# Mutating a nanobody against a DUF2185 protein

The starting design is a nanobody modelled against a DUF2185 domain-containing protein from Silvimonas, with its CDR3 loop lying across the target's strands and CDR1 and CDR2 near the target's C-terminal end. All structures and binding effects here are computed, and none is measured.

Target: MASSENQNNEQLDAKYSAHCIVSNRVLKDGARVGFLYREAADRDDDSGWCITAGDESQDYMDDVTNVSYVTLSAVLKCDSTIMNLLDSEVGAEYVRVGSSALFVRA

Starting nanobody: QVQLVESGGGLVQAGGSLRLSCAASGNIDSVYIMGWYRQTPGSQRELVATIVMRSGSNAGNTNYVDSVKGRFTISGDNAKNTVYLQMSSLKPEDTAVYYCNLLLVDRGYMRVSEYWGQGTQVTVSS

Backbone model:
């Protein structure tokens, strides 16, 4: 019934079903993740992750219509390079450096 | 505003050593990441090494690209907001303009501000 790609997406959706706050630069506009940190969760479905491109202006981030609350799997479909970071503990903070998939824990 | 001042570049024979310095000044009030990049004509800047800078720790986490591991050492003096790149066993392929970089983390606005130095030439003669 499902192709191997569909089963991989279903496994991704199941494993990364918790939600995060993400900027629409990443979710909608094709920017790569440049900054992410994990804070204490406010609700049962919240991973605590906050995820941005990193280069957003202060005015952009002050406008609540520029951020979304979506599953981690939705973000991973936009940028899979953060996948191995998402198991990190509350308080973790990462910054992308260079043009590659390298993140530095701040 | 953050300003970066690089020094220490020059001409050196293959197998030799150089030490680069980069001093950061300005409003630096949180965790930040300093690093060195290098660029040859016709190529993009490429990462060389990074170090995490924070007041509560003397030894920040470091990262290196594979081509310099074991030869280059990045270190920091958090009190002076200064990083150093000790380059040893230099090869002609290390010839490049070396740029200091600073990424200032601003968790309150969920963003990172990026600053660059003007660059310093390193030339390794064979």
């Amino acid at each position: 019934m499902a192709s191997s790609e569909n089963q991989n997406n279903e496994q991704l959706d199941a494993k990364y079903s918790a939600h995060c706050i993400v900027s629409n630069r990443v979710l909608k506009d094709g920017a790569r993740v440049g900054f992410l940190y994990r804070e204490a969760a406010d609700r049962d479905d919240d991973s605590g992750w906050c995820i941005t491109a990193g280069d957003e202006s202060q005015d952009y981030m002050d406008d609540v219509t520029n951020v979304s609350y979506v599953t981690l799997s939705a973000v991973l479909k936009c940028d899979s390079t953060i996948m191995n970071l998402l198991d990190s503990e509350v308080g973790a903070e990462y910054v992308r450096v260079g043009s590659s998939a390298l993140f530095v824990r701040a | 505003q953050v300003q970066l001042v690089e020094s220490g570049g020059g001409l050196v024979q293959a197998g030799g050593s150089l030490r680069l310095s980069c001093a950061a000044s300005g409003n630096i009030d949180s965790v930040y990441i300093m690093g060195w990049y290098r660029q040859t004509p016709g190529s993009q800047r490429e990462l060389v090494a990074t170090i995490v800078m924070r007041s509560g720790s003397n030894a920040g986490n470091t990262n290196y690209v594979d081509s310099v591991k074991g030869r280059f050492t990045i270190s920091g003096d958090n009190a002076k907001n200064t990083v150093y790149l000790q380059m040893s066993s230099l090869k002609p392929e290390d010839t490049a303009v070396y740029y200091c970089n600073l990424l200032l983390v601003d968790r309150g606005y969920m963003r990172v501000s990026e600053y660059w130095g003007q660059g310093t030439q390193v030339t390794v003669s064979s």

Numbering runs sequentially along each chain, without an antibody scheme, and mutations always refer to the binder.

In CDR3, the binder's V105, R107, M110 and V112 cover a largely hydrophobic patch formed by target F35, Y37 and V95, while Y109 rests on target Q58. In CDR1, V31 meets target A106 and I33 meets target V95 and V104. In CDR2, T50 lies against target V97, and V52 and R54 reach target A106. The binder's framework Y37 hydrogen-bonds to the backbone of target G98.

## Round 1

What does R54V/Y109K do to binding?

Prediction: It scores far below the starting design, with no reliable pose. In the original, R54 hydrogen-bonds to the backbone of target A106 and Y109 leans on target Q58. Valine has no side-chain donor and lysine no flat ring, so either substitution could be responsible.

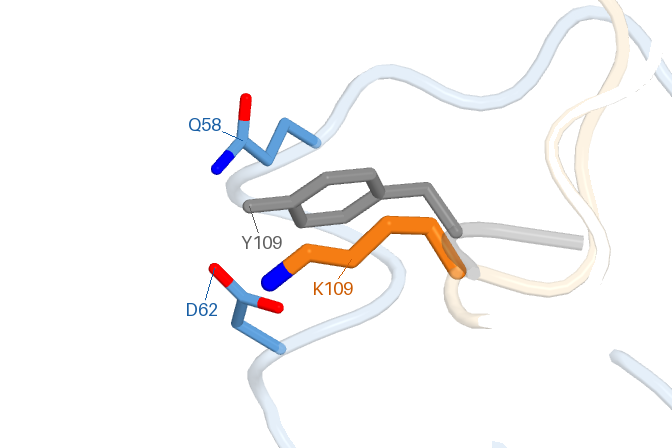
Y109K near target Q58 and D62, with the old side chain gray, the new one orange and target residues blue. The close-ups each come from a single predicted structure, whose polar contacts are dashed; some don't hold up in repeat predictions, and the text doesn't count them.

## Round 2

How does R54F/R111L/V112Q fare?

Prediction: Binding is predicted to be greatly impaired, and the placement becomes uncertain. R111 only grazes the target, but V112 nestles against target F35 and V95 while its backbone pairs with target G54. Polar glutamine may suit that greasy spot poorly, although R54's hydrogen bond is also given up.

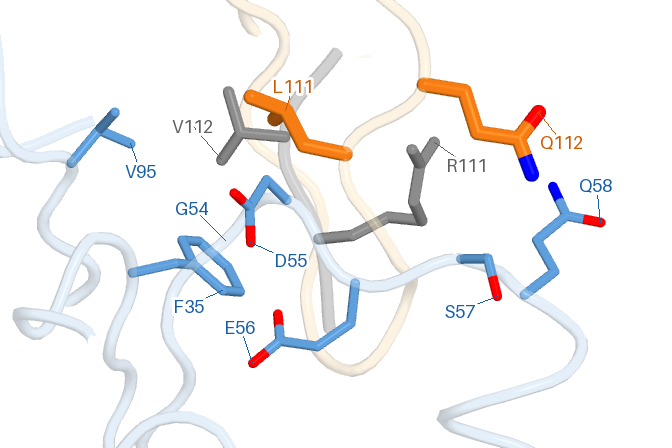
R111L/V112Q overlaid on the earlier pose, near target F35, G54, E56 and V95.

## Round 3

What should we expect from V52P/R107K?

Prediction: The pair is expected to reduce affinity sharply, leaving no dependable pose. V52 normally contacts target A106, and R107 lies on target Y37 while forming a salt bridge with target E93. Lysine keeps the charge but lacks arginine's flat guanidinium group, and proline could distort CDR2.

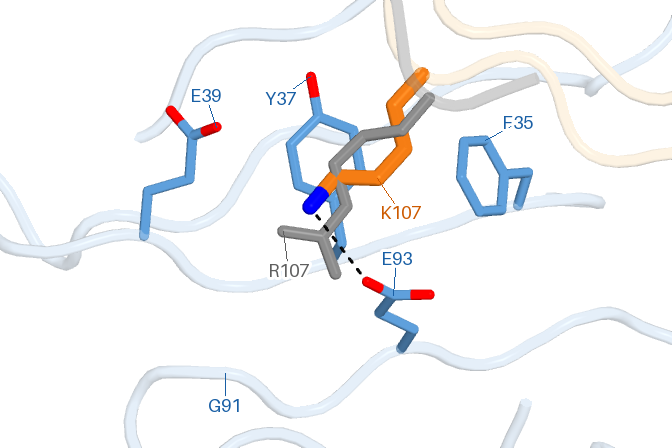
R107K near target F35, Y37, E39 and E93.

## Round 4

Where does I33S/V112T rank?

Prediction: It falls far below the starting design, without a convincing placement. I33 and V112 both contact target V95, with target V104 and F35 as their respective other partners. Both replacements bring hydroxyls to nonpolar surfaces, a plausible cost even though threonine keeps valine's shape.

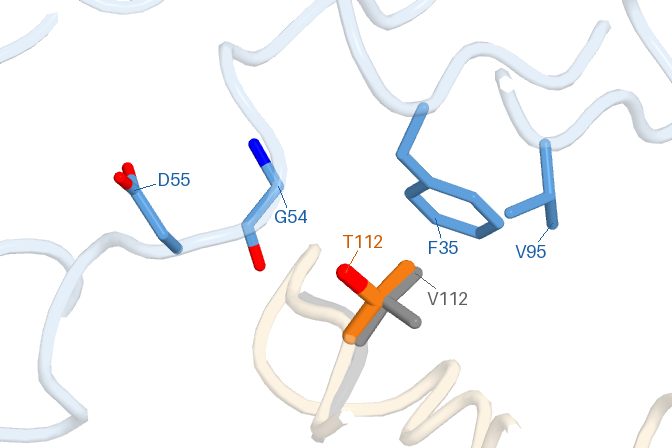
V112T overlaid on the earlier pose, near target F35, G54 and V95.

## Round 5

What follows from R54L/R107S/Y109V?

Prediction: Predicted binding is reduced. L54 makes no lasting contact, S107 only brushes target F35, Y37 and E93, and V109 trades a seat on target Q58 for a glancing touch of M61. The shorter side chains seem unable to reach their partners, and the salt bridge is gone.

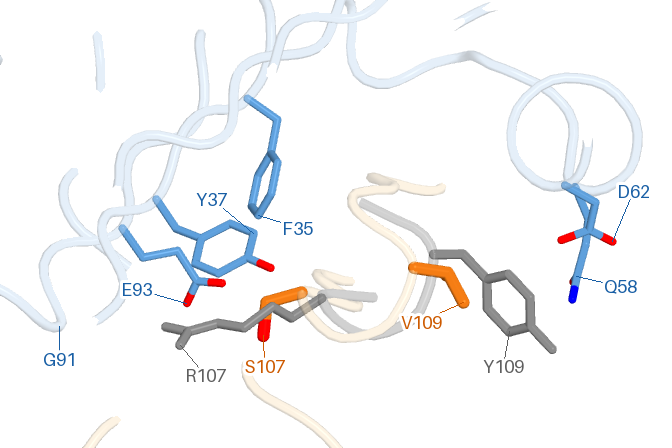
R107S/Y109V near target Y37, Q58, D62 and E93.

## Round 6

How does the interface respond to I33F/R54Y/R111K?

Prediction: The variant scores far below the starting design, and its pose is unresolved. Phenylalanine may be too bulky for I33's place against target V95 and V104, and tyrosine may not reproduce R54's bond to target A106. R111K conserves the charge at a lightly engaged position.

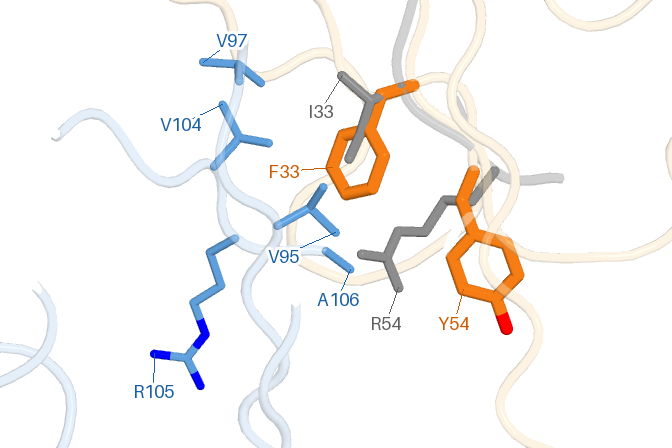
I33F/R54Y near target V95, V97, V104 and A106.

## Round 7

What is the effect of Y109S/R111T/V112S?

Prediction: A large drop in affinity is expected, with no trustworthy pose. Small polar side chains replace the ring on target Q58, the loosely placed R111 and the valine on target F35 and V95. CDR3 probably loses too much packing surface, so the starting design stays.

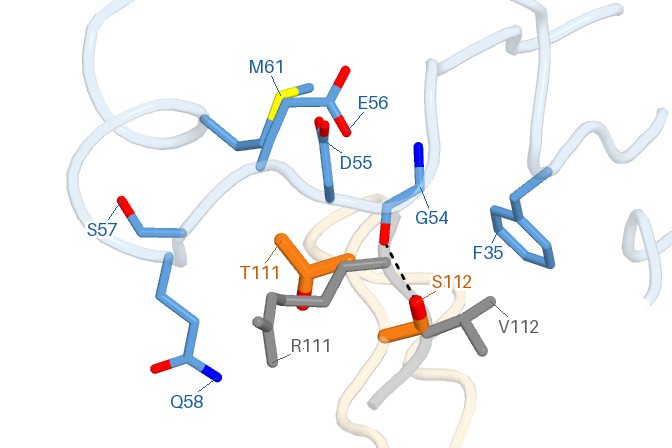
R111T/V112S near target F35, G54, E56 and Q58.

## Round 8

What happens with S57G/M110S/R111I?

Prediction: Predicted binding is greatly improved, and this becomes the best design so far. I111 settles against target E56, where arginine merely skimmed the surface, and binder Y109 gains contact with target D62. S110 gives up methionine's packing on target Y37, C50, T52 and M61, but touches F35 and keeps the backbone hydrogen bond to T52.

Binder position 57 has no stable contact before or after. CDR3 may be seated better, but the contacts do not readily explain so large a gain or assign it to one mutation.

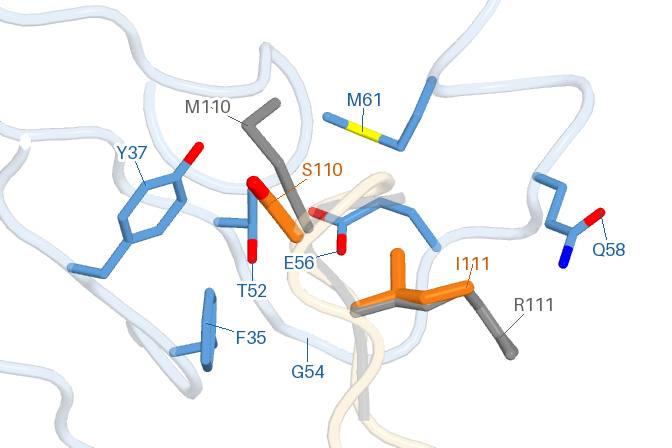
M110S/R111I near target F35, Y37, T52 and E56.

## Round 9

How does V31T/V105I compare with the best design so far?

Prediction: It is expected to enhance affinity, and both mutations are kept. T31 touches target A106 as valine did. I105 extends its packing from target F35 to E93 and V95, suggesting that the extra carbon fills available space. Nearby, binder R107 gains target F35, Y109 gains target M61, and S110 exchanges its F35 contact for a hydrogen bond to target Y37.

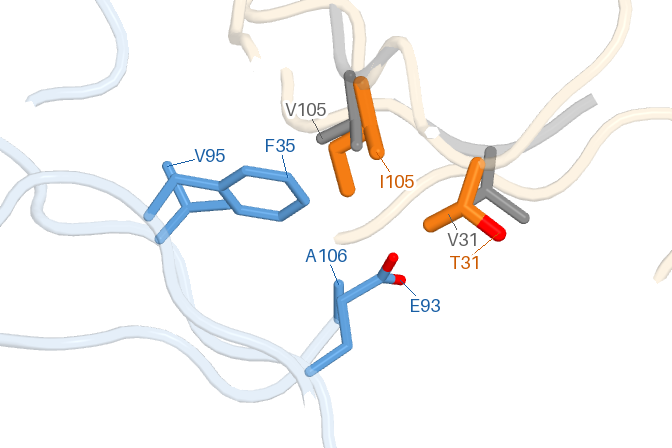
V105I/V31T near target F35, E93, V95 and A106.

## Round 10

What does R54M/R107N/V112I bring?

Prediction: Binding is predicted to suffer badly, and no reliable pose emerges. R54 by now only grazes target A106, so suspicion falls more on CDR3. Asparagine cannot replace R107's salt bridge to target E93 and offers less surface to F35 and Y37. Isoleucine might also crowd V112's place against target F35 and V95.

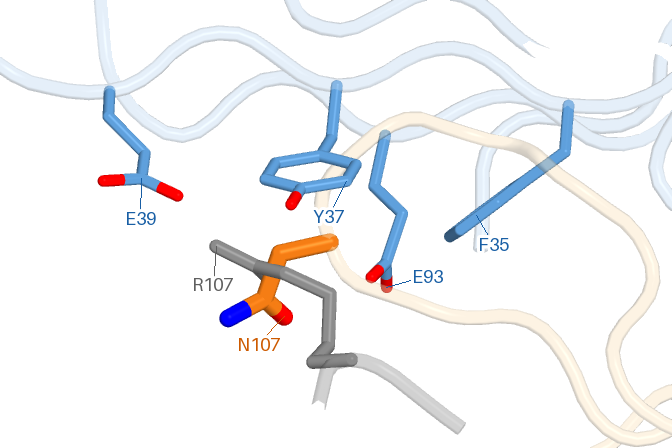
R107N overlaid on the earlier pose, near target F35, Y37, E39 and E93.

## Round 11

Where does D29N/S110M leave us?

Prediction: Predicted binding is essentially unchanged, and the round 9 design stays. Binder position 29 remains out of steady contact. M110 packs against target F35, Y37, C50, T52 and M61, but serine's hydrogen bond to Y37 disappears, as do binder R107's contact with F35 and Y109's with M61.

These changes may cancel. The result also cautions against crediting round 8 to the removal of methionine alone.

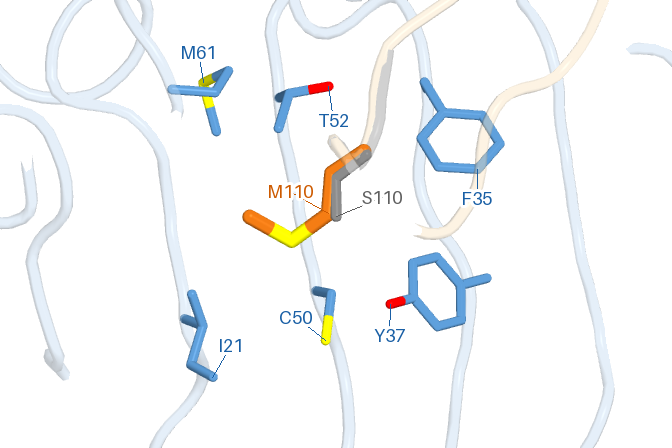
S110M near target F35, Y37, C50, T52 and M61.

## Round 12

What comes of I33F/R54F?

Prediction: It scores far below the best design so far. The nanobody adopts a different pose, with F33 on target I21, V67, S68 and Y69 instead of V95 and V104, and F54 on target T65 instead of near A106. The rings may fit the original site poorly, and their new contacts evidently do not compensate.

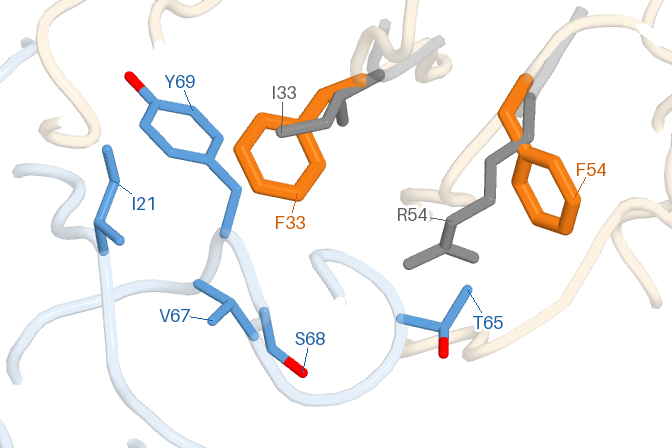
I33F/R54F near target I21, T65, V67, S68 and Y69, with the earlier binder overlaid on the variant's pose.

## Round 13

How does D29F/S30G/S113Y perform?

Prediction: It is predicted to improve binding, and all three mutations carry forward. Y113 hydrogen-bonds to target Q58, probably because tyrosine can span a gap that serine cannot. Binder positions 29 and 30 make no steady contact in either form, so the new bond is the likeliest explanation, though indirect effects on CDR1 remain possible.

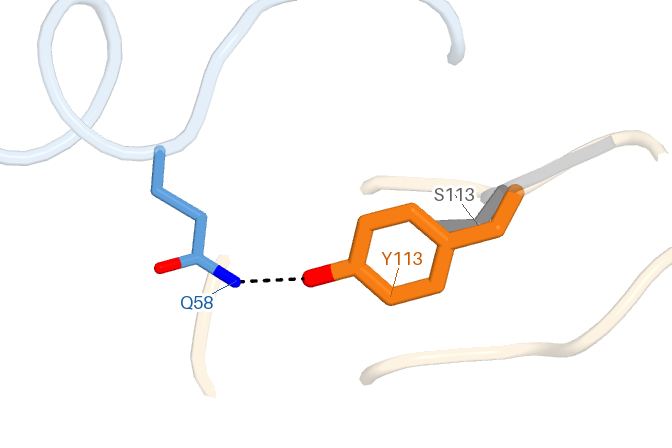
S113Y beside target Q58.

## Round 14

What do we get from I33V/I111V/Y113N?

Prediction: Affinity is expected to fall, so the mutations are dropped. V33 keeps target V104 but loses V95, while V111 still meets target E56 and adds G54. N113 loses the hydrogen bond to target Q58. Asparagine can form such bonds, so the problem is probably reach.

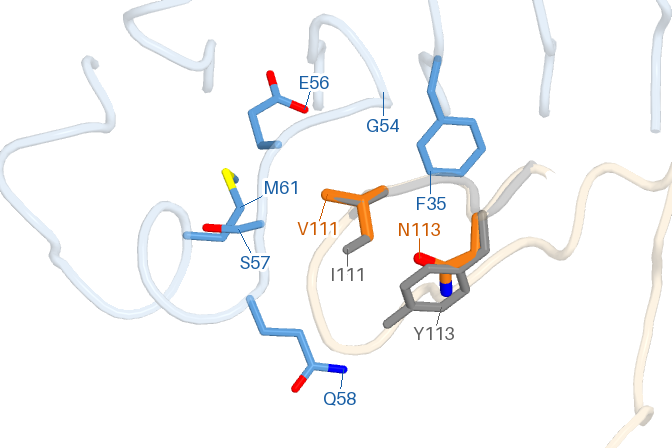
I111V/Y113N near target G54, E56 and Q58.

## Round 15

What is the outcome of I105V/S110M/Y113S?

Prediction: These reversions score below the best design so far. V105 retreats from target E93 and V95 to F35 alone, S113 loses target Q58, and M110 trades the hydrogen bond to target Y37 for packing on F35 and C50. Binder R107 gains a hydrogen bond to target Y37 but loses F35 and a salt bridge to E39 present in the parent design, while Y109 loses target M61.

Since S110M is tolerated in round 11, positions 105 and 113 are the likelier causes.

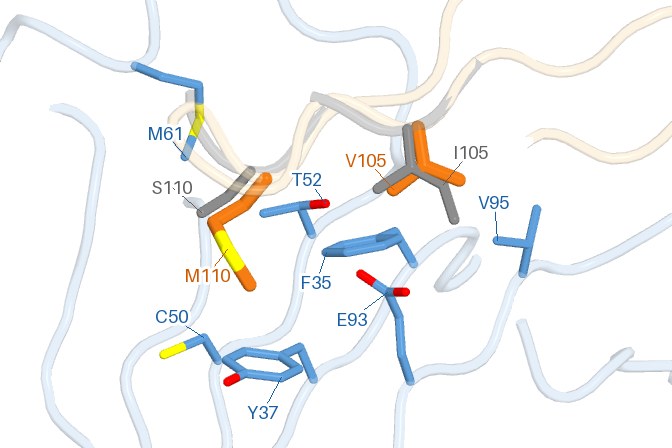
S110M/I105V near target F35, Y37, C50, E93 and V95.

## Round 16

What difference does T31V/I33V/R54K make?

Prediction: It scores about level with the best design so far and is not adopted. V31 keeps target A106, and K54 loses only a marginal contact there. V33 lets go of target V95, but binder L103 picks it up, perhaps compensating. This tolerance hints that the round 14 loss comes mainly from its CDR3 mutations.

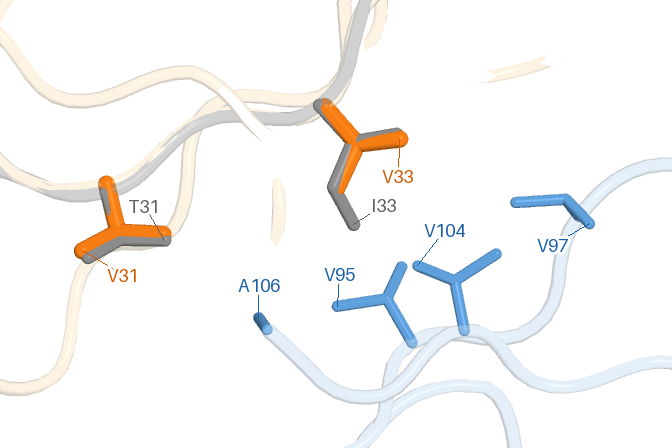
I33V/T31V near target V95, V97, V104 and A106.

## What the target wants

The best design overall comes from round 13 and carries D29F/S30G/V31T/S57G/V105I/M110S/R111I/S113Y. It has a confidently modelled interface and is predicted to bind far better than the start.

Final nanobody: QVQLVESGGGLVQAGGSLRLSCAASGNIFGTYIMGWYRQTPGSQRELVATIVMRSGGNAGNTNYVDSVKGRFTISGDNAKNTVYLQMSSLKPEDTAVYYCNLLLIDRGYSIVYEYWGQGTQVTVSS

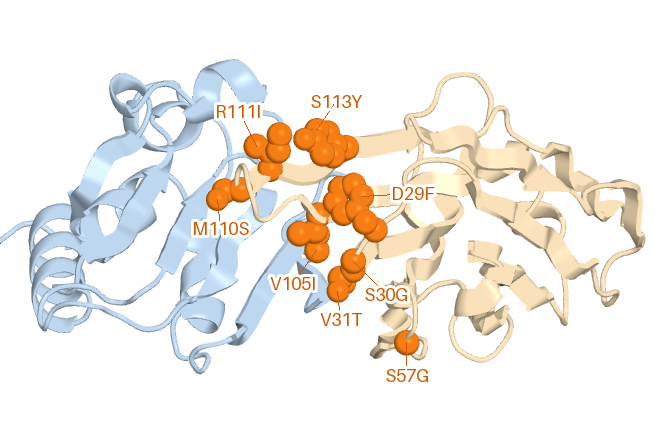
The final complex, with the target pale blue, the binder pale orange and side chains that differ from the start shown as orange spheres.

Because mutations always arrive in groups, each preference is an inference. The predictions favor a CDR3 that covers target F35 and V95 with branched hydrophobic side chains, isoleucine at 105 and valine at 112, while its backbone bonds to target T52 and G54. They favor arginine at 107, lying on target F35 and Y37 and pairing with E39 and E93. Tyrosines at 109 and 113 suit the target helix bearing Q58, M61 and D62, and isoleucine at 111 fits against target E56. Position 110 accepts serine or methionine.

Outside CDR3, the models favor a modest aliphatic side chain at 33 against target V104, valine or threonine at 31, and arginine or lysine at 54. Binder Y37, T50 and V52 hold their contacts with target G98, V97 and A106 from start to finish. The changes to avoid, going by the predictions, are aromatic rings at 33 or 54, polar or larger residues at 112, replacement of R107, and loss of either tyrosine near target Q58.